Mutations in a nanobody against a bacterial SCP2 domain-containing protein

Target, the SCP2 domain-containing protein: MPAYLTPEWFSAADSALRADATLRTASLNSTLILQQTVRCDDETITWHIRLENGSVSLHVGAAENPTVAFSCDRSIADAIHIGLISAQAAFMSGNLQLGGDVSALISNGELFAGLGDALAALR

Starting nanobody (numbered sequentially, as is the target): QVQLQESGGGLVQAGGSLRLSCAASGNGVSKYNMGWYRQAPGKEREFVAGIKRDITLYADSVKGRFTISRDNAKNTVYLQMNSLKPEDTAVYYCAAYDPSAGILYWGQGTQVTVSS

This is the structural model for those sequences.
């Protein structure tokens, strides 16, 4: 398994998202850009996932106009990745910051769960 | 469902050590992903350390100084805190995450005060 948030991991994550038939079906009538920013000691790591008309892909770097943006410290990103806690639990405890169109997150809960499931194989 | 009770907090001088304990009742700690969080006055509760099976994670601010461990036979989770700094002053909470239920259970908290 590639180490989390390495170039190899990002490549594997993009491949996993593109191959997931359930996500493609869920994205047929949706346009959603999900940005993640992870704060490390001396840098930040940013990537975004695009869901557009039956296509799902991951891109390193910031999006111009993300629909929803998440940010957290590296330890929280690692904790969510290994399943120590969920993103929801991290948010409720004040360890994950949420920005953008929060109603899109609520309205698309099943889609967000599907994204987590598609990436769980890389753990 | 689980009930958590922290102990071992107190006043300690900078550079000192404390060991926090978290006793669980109701269900065994081995069924949960266990963690420690802390909250300083006027701040949000922040993650300190967590343990899932035998994988441990630490916040960058405590890495190398704090150690989380668990003793399944005693149904207890520990936080060994070394080289304490005034910045470590906070109420420390034990937490149990149930991945099957998606629920995070909290203890009552124990105060740690580090004087310079």
């Amino acid at each position: 398994m590639p180490a989390y948030l390495t170039p190899e991991w990002f490549s594997a994550a993009d491949s996993a998202l593109r191959a997931d038939a359930t996500l493609r079906t869920a994205s047929l009538n949706s346009t959603l850009i999900l940005q993640q920013t992870v704060r490390c000691d001396d840098e930040t790591i940013t990537w975004h996932i695009r869901l557009e008309n039956g296509s799902v892909s991951l891109h390193v770097g910031a999006a111009e106009n993300p629909t929803v943006a998440f940010s957290c410290d590296r330890s929280i990103a690692d904790a969510i990745h290994i399943g120590l806690i969920s993103a929801q639990a991290a948010f409720m405890s004040g360890n994950l910051q949420l920005g953008g169109d929060v109603s899109a997150l609520i309205s698309n809960g099943e889609l967000f769960a599907g994204l987590g499931d598609a990436l769980a194989a890389l753990r | 469902q689980v009930q958590l009770q922290e102990s071992g907090g107190g006043l300690v001088q900078a550079g000192g050590s404390l060991r926090l304990s978290c006793a669980a009742s109701g269900n065994g700690v081995s069924k949960y992903n266990m963690g420690w969080y802390r909250q300083a006055p006027g701040k949000e509760r922040e993650f300190v350390a967590g343990i899932k099976r035998d994988i441990t994670l630490y916040a960058d601010s405590v890495k190398g100084r704090f150690t989380i461990s668990r003793d399944n036979a005693k149904n207890t989770v520990y936080l060994q805190m070394n080289s304490l700094k005034p910045e470590d002053t906070a109420v420390y909470y034990c937490a149990a995450y149930d991945p099957s239920a998606g629920i995070l259970y909290w203890g009552q908290g124990t105060q740690v005060t580090v004087s310079s």

All structures and effects described here come from computation, and none was measured experimentally.

1. The first variant combines Asn33→Gly in CDR1 with Gly50→Leu in CDR2. Asn33 hydrogen-bonds to the backbone of target Gly83 and Leu84 and rests against Leu84, which Gly50 only grazes. The variant is expected to be a much weaker binder than the starting design. No reliable pose emerges, perhaps because the hydrogen bonds are lost or because leucine crowds the interface.

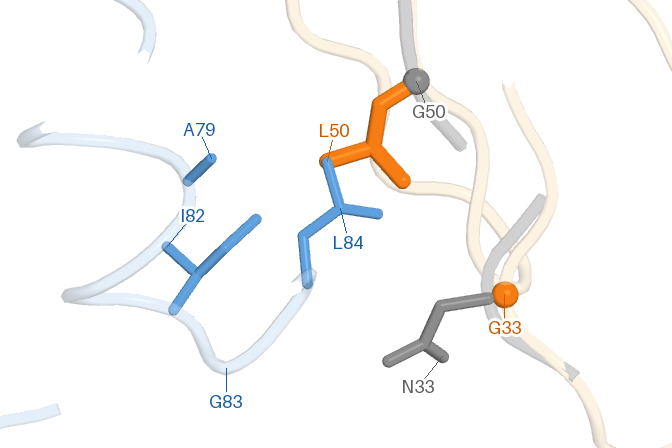
Gly50→Leu and Asn33→Gly overlaid on the earlier pose, with old side chains gray, new ones orange, and target Ala79, Ile82, Gly83 and Leu84 blue. Dashes in these pictures mark polar contacts in a single prediction; some don't hold up in repeat predictions, and the text doesn't count them.

2. Ile55→Leu and Leu57→Gln in CDR2 accompany Tyr97→Ile and Leu104→Val in CDR3. Leu57 lies against target Asp78, Ala79 and Ile82, and Tyr97 against target Leu84, Ile85 and Ala89. Ile55 and Leu104 brush target Ile82 and Ala89, respectively. A much weaker binder is expected. The complex cannot be modelled confidently, possibly because two largely nonpolar contacts change together.

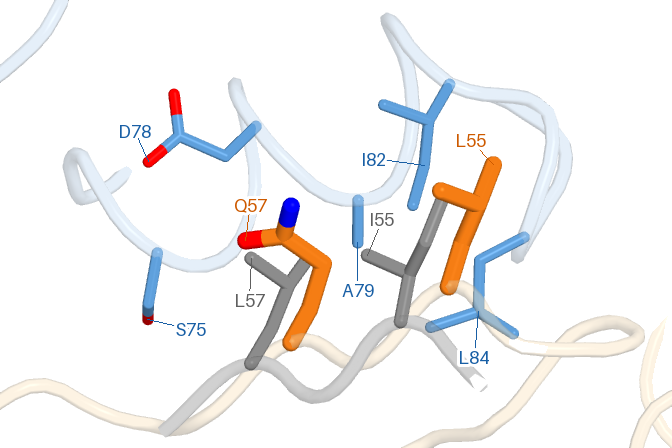
Leu57→Gln and Ile55→Leu near target Asp78, Ala79 and Ile82.

3. Asn33→Ile, Ile51→Met, Leu57→Tyr and Tyr97→His alter three interface residues already described, plus CDR2 Ile51, which skims target Leu84. This variant is expected to bind much more weakly. Its placement is uncertain. Isoleucine cannot make asparagine's side-chain hydrogen bonds, but any of the mutations could be responsible.

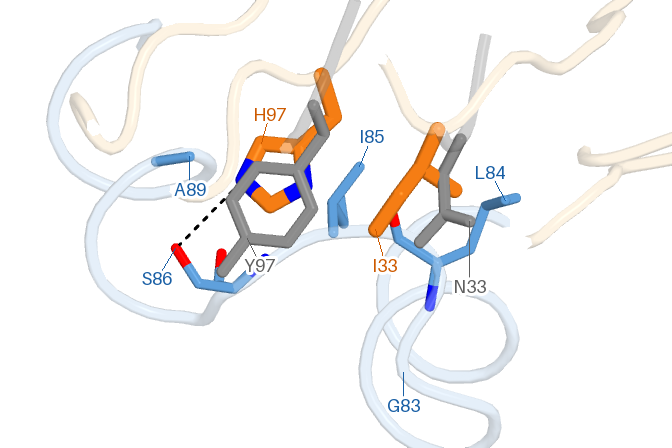
Tyr97→His and Asn33→Ile beside target Gly83, Leu84, Ile85 and Ala89.

4. Ile55→Arg alone replaces a CDR2 side chain in light contact with target Ile82. The result is expected to be a much weaker binder, with no dependable pose. A long, positive side chain may be poorly suited to a spot near both nonpolar Ile82 and positive Arg123 of the target.

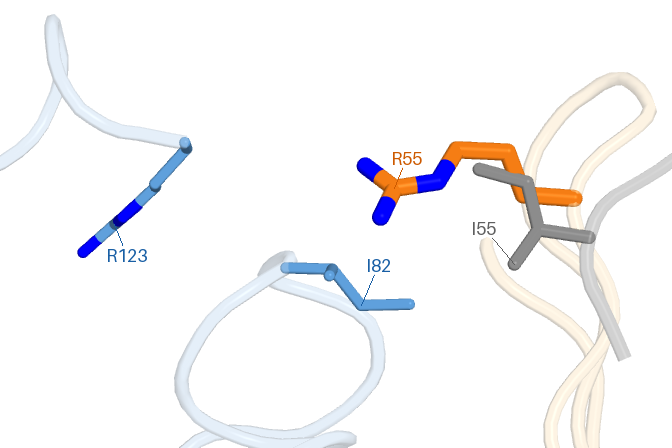
Ile55→Arg with target Ile82 and Arg123.

5. Leu57→Ala shortens the side chain on target Asp78, Ala79 and Ile82, while Tyr97→Met removes the ring on target Leu84, Ile85 and Ala89. Predicted binding is far weaker, and no convincing complex forms. Both replacements are nonpolar, suggesting that size or shape matters at one or both sites.

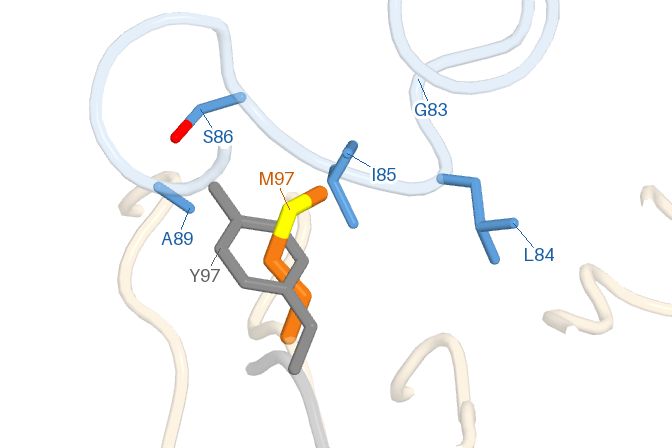
Tyr97→Met near target Leu84, Ile85 and Ala89.

6. Asp54→Arg reverses the charge of a CDR2 residue with no stable target contact. The variant is expected to be a stronger binder and becomes the working design. Arg54 makes no lasting contact either, although framework Asp60 now lies against target Asp41. The contacts do not explain the gain; a more positive binder may simply suit this acidic target.

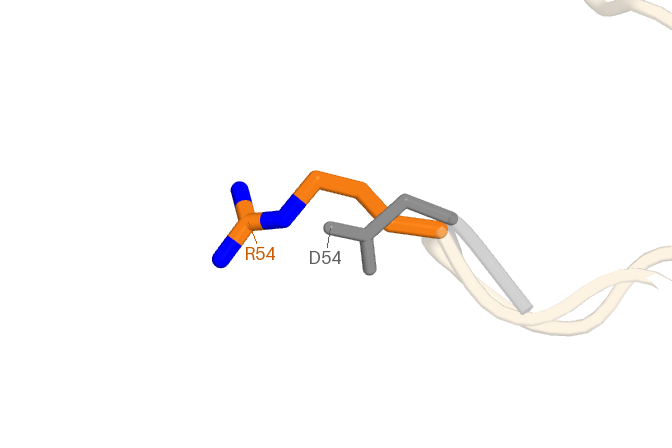
Asp54→Arg, with no target residue close enough to draw.

7. Ile51→Tyr and Leu104→Pro change two peripheral residues, the first grazing target Leu84 and the second target Ile85, Ala89 and Ser93. Compared with the working design, a far weaker binder is expected. No trustworthy pose is found. The bulky ring or the rigid proline might distort its loop.

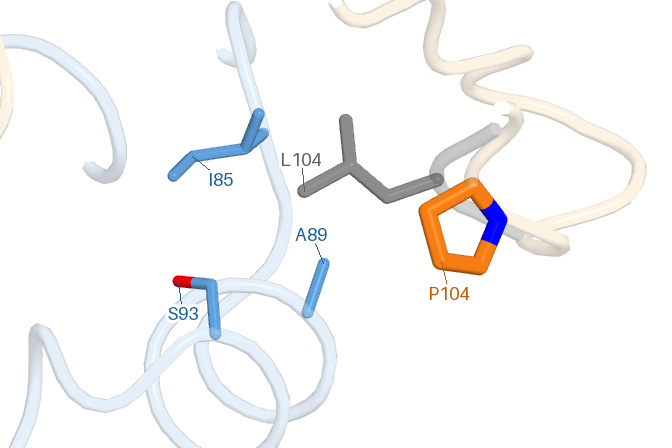
Leu104→Pro overlaid on the earlier pose, near target Ile85, Ala89 and Ser93.

8. Lys31→Ser, Ile51→Leu, Ile55→Gln and Gly102→Asp span all three CDRs. Lys31 and Gly102 have no consistent target contact, Ile51 skims target Leu84, and Ile55 now rests on target Ile82. The combination is expected to be a stronger binder, and all four mutations enter the working design. Asp102 hydrogen-bonds to target Ser86 and Gln88, Leu51 and Gln55 keep their predecessors' contacts, and Ser31 stays clear. Binder Lys52 shifts from target Leu84 to Gly83, while framework Phe47 loses a backbone hydrogen bond to target Asn95 and Asp60 eases off target Asp41. The carboxylate's new bonds plausibly help, though their contribution is not isolated.

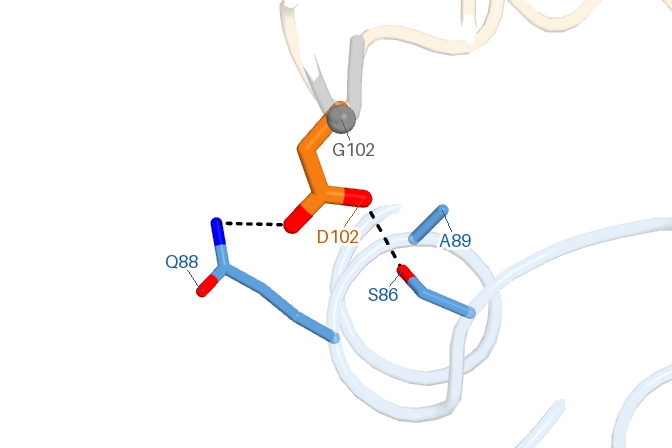
Gly102→Asp with target Ser86, Gln88 and Ala89.

9. Asn33→Met is paired with Lys52→Phe in CDR2. Asn33 bonds to the backbone of target Gly83 and Leu84; Lys52 bonds to that of target Ile82, touches Gly83 and lies near the like-charged Arg123. The pair is expected to make a much weaker binder. No pose is well supported, probably because neither new side chain can donate a hydrogen bond to the target backbone.

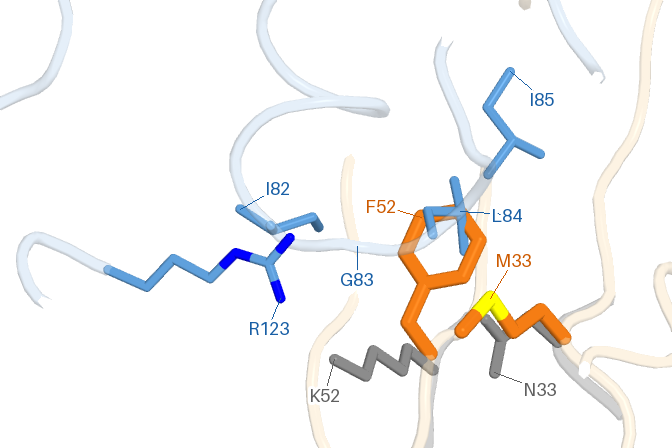
Lys52→Phe and Asn33→Met overlaid on the earlier pose, beside target Ile82, Gly83, Leu84 and Arg123.

10. Asn33→Trp enlarges the residue bonded to target Gly83 and Leu84, and Leu104→Gln changes one skirting target Ile85, Ala89 and Ser93. Binding is expected to be far weaker. The nanobody docks differently: Trp33 bonds to the backbone of target Ser75 and touches Ser75, Ala79 and Leu84, while Gln104 brushes target Ile82 and Arg123. Tryptophan may not fit the original arrangement.

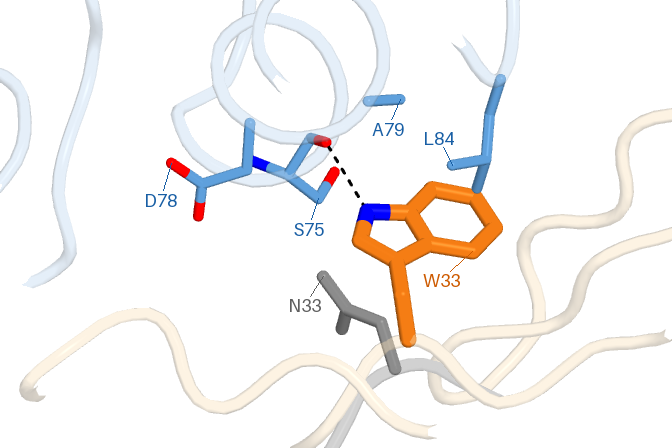
Asn33→Trp near target Ser75, Ala79 and Leu84, with the old binder overlaid on the new pose.

11. Tyr97→Ser and Asp102→Gly both lie in CDR3. Tyr97 covers target Leu84, Ile85 and Ala89 and here hydrogen-bonds to Ser86, while Asp102 bonds to target Ser86 and Gln88. The variant is expected to be a much weaker binder. Ser97 bonds to the backbone of target Leu84, and Gly102 makes only glancing contacts. One new bond apparently cannot replace the ring's packing and the lost polar contacts.

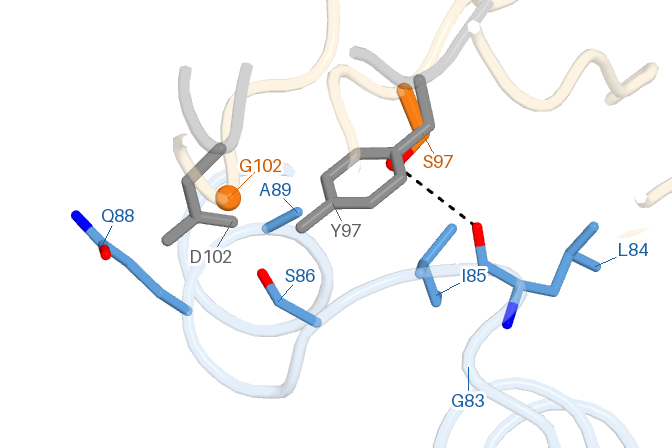
Tyr97→Ser and Asp102→Gly near target Leu84, Ile85, Ser86, Gln88 and Ala89.

12. Leu57→Val shortens the side chain on target Asp78, Ala79 and Ile82, and Leu104→Met changes the one skirting target Ile85, Ala89 and Ser93. A stronger binder is expected, so both are carried forward. Val57 sits against target Ser75 and Leu84, while Met104 remains peripheral. Binder Phe47 leaves target Leu84 but regains its bond to Asn95, and Lys52 returns from target Gly83 to Leu84. The compact valine may let the surfaces settle together, although methionine could also contribute.

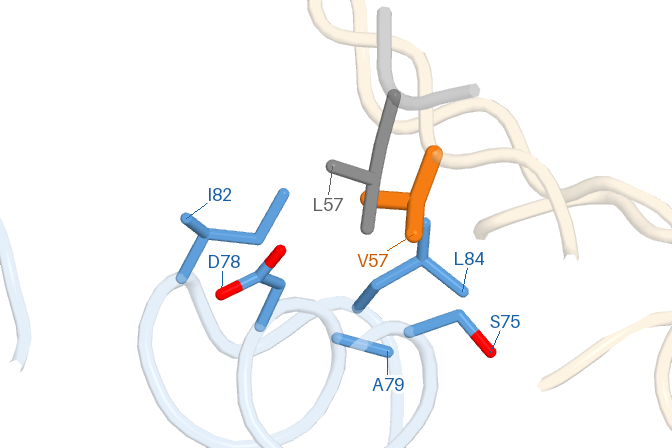
Leu57→Val among target Ser75, Asp78, Ala79, Ile82 and Leu84.

13. Gly50→Ser, Val57→Ile, Tyr97→Gln and Met104→His are made together. Gly50, Val57 and Tyr97 all border target Leu84, and Met104 brushes target Ile85 and Ala89. This set is expected to yield a far weaker binder, without a credible pose. Loss of the aromatic ring is one possible cause.

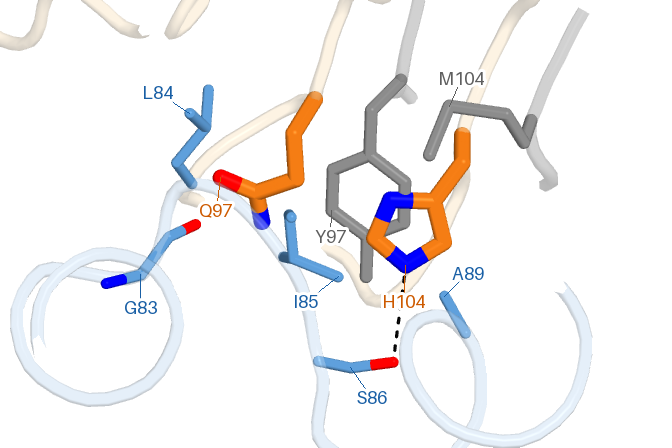
Tyr97→Gln and Met104→His near target Leu84, Ile85 and Ala89.

14. Tyr58→Asp changes a CDR2 residue that just reaches target Ser75. Expected binding is about the same, and the working design keeps tyrosine. Asp58 makes the same marginal contact, suggesting that this side chain contributes little.

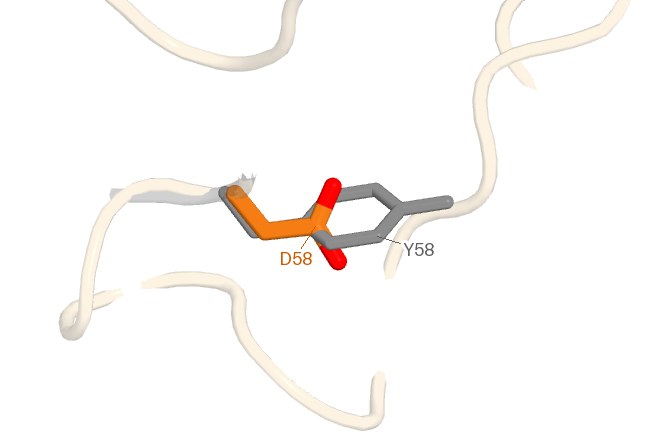
Tyr58→Asp, with no target residue near enough to show.

15. Tyr97→Arg alone replaces the ring lying on target Leu84, Ile85 and Ala89. The variant is expected to be a much weaker binder and has no reliable pose. This single mutation shows that position 97 matters in the model, probably because a flexible, charged chain covers the nonpolar patch poorly.

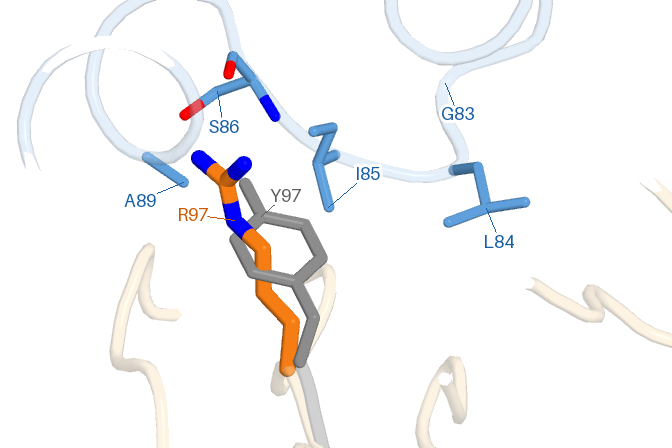
Tyr97→Arg overlaid on the earlier pose, beside target Leu84, Ile85 and Ala89.

16. Leu51→Tyr, Gln55→Ile, Tyr58→Thr and Asp102→Thr change residues that respectively graze target Leu84, rest on Ile82, brush Ser75 and hydrogen-bond to Ser86. A much weaker binder is expected. The CDR2 replacements keep their contacts and binder Lys52 moves away from target Arg123, but Thr102 only skims target Ser86 and Gln88. The lost hydrogen bond may be responsible, though Tyr51 also appeared in variant 7.

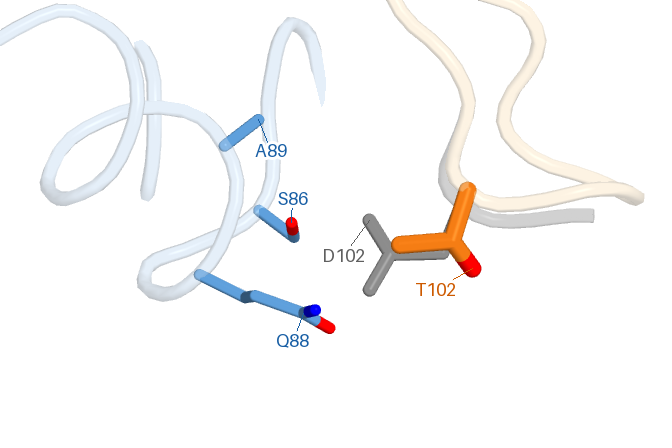
Asp102→Thr with target Ser86, Gln88 and Ala89.

The best design is variant 12, carrying Lys31→Ser, Ile51→Leu, Asp54→Arg, Ile55→Gln, Leu57→Val, Gly102→Asp and Leu104→Met. It has a confidently modelled interface and is expected to be a much stronger binder than the starting nanobody.

Its sequence: QVQLQESGGGLVQAGGSLRLSCAASGNGVSSYNMGWYRQAPGKEREFVAGLKRRQTVYADSVKGRFTISRDNAKNTVYLQMNSLKPEDTAVYYCAAYDPSADIMYWGQGTQVTVSS

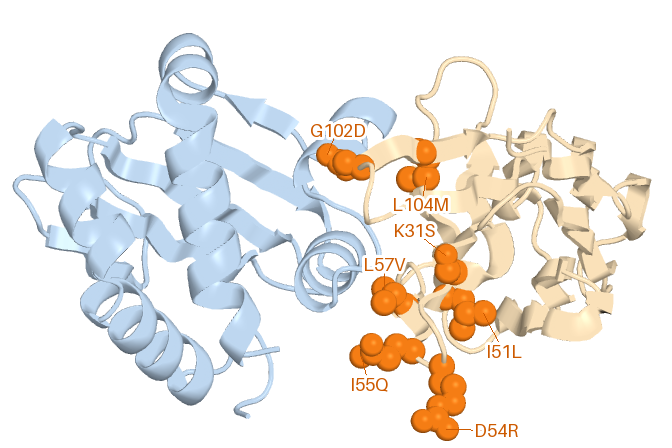
The final complex, with the target pale blue, the binder pale orange and side chains that differ from the start as orange spheres.

The predictions favor a binder that hydrogen-bonds to the backbone of target Ile82, Gly83 and Leu84 while enclosing the Leu84 side chain. Binder Asn33 and Lys52 supply the donors, aromatic Tyr97 covers target Leu84, Ile85 and Ala89, and compact, nonpolar Val57 meets target Ser75 and Leu84. In the framework, which was never varied, Phe47 lies on target Ser75 and Ile76, Trp106 lies on target Ser93, and the backbones of Arg45 and Phe47 bond to target Asn95.

At the binder's rim, the predictions favor Arg54, a neutral residue at 55 beside target Ile82, and an acceptor such as Asp102 facing target Ser86; position 58 tolerates aspartate. They disfavor arginine at 55 or 97. Every variant that replaces Asn33, Lys52 or Tyr97, or puts tyrosine at 51, is also predicted to bind much more weakly, although most of that evidence comes from combined mutations.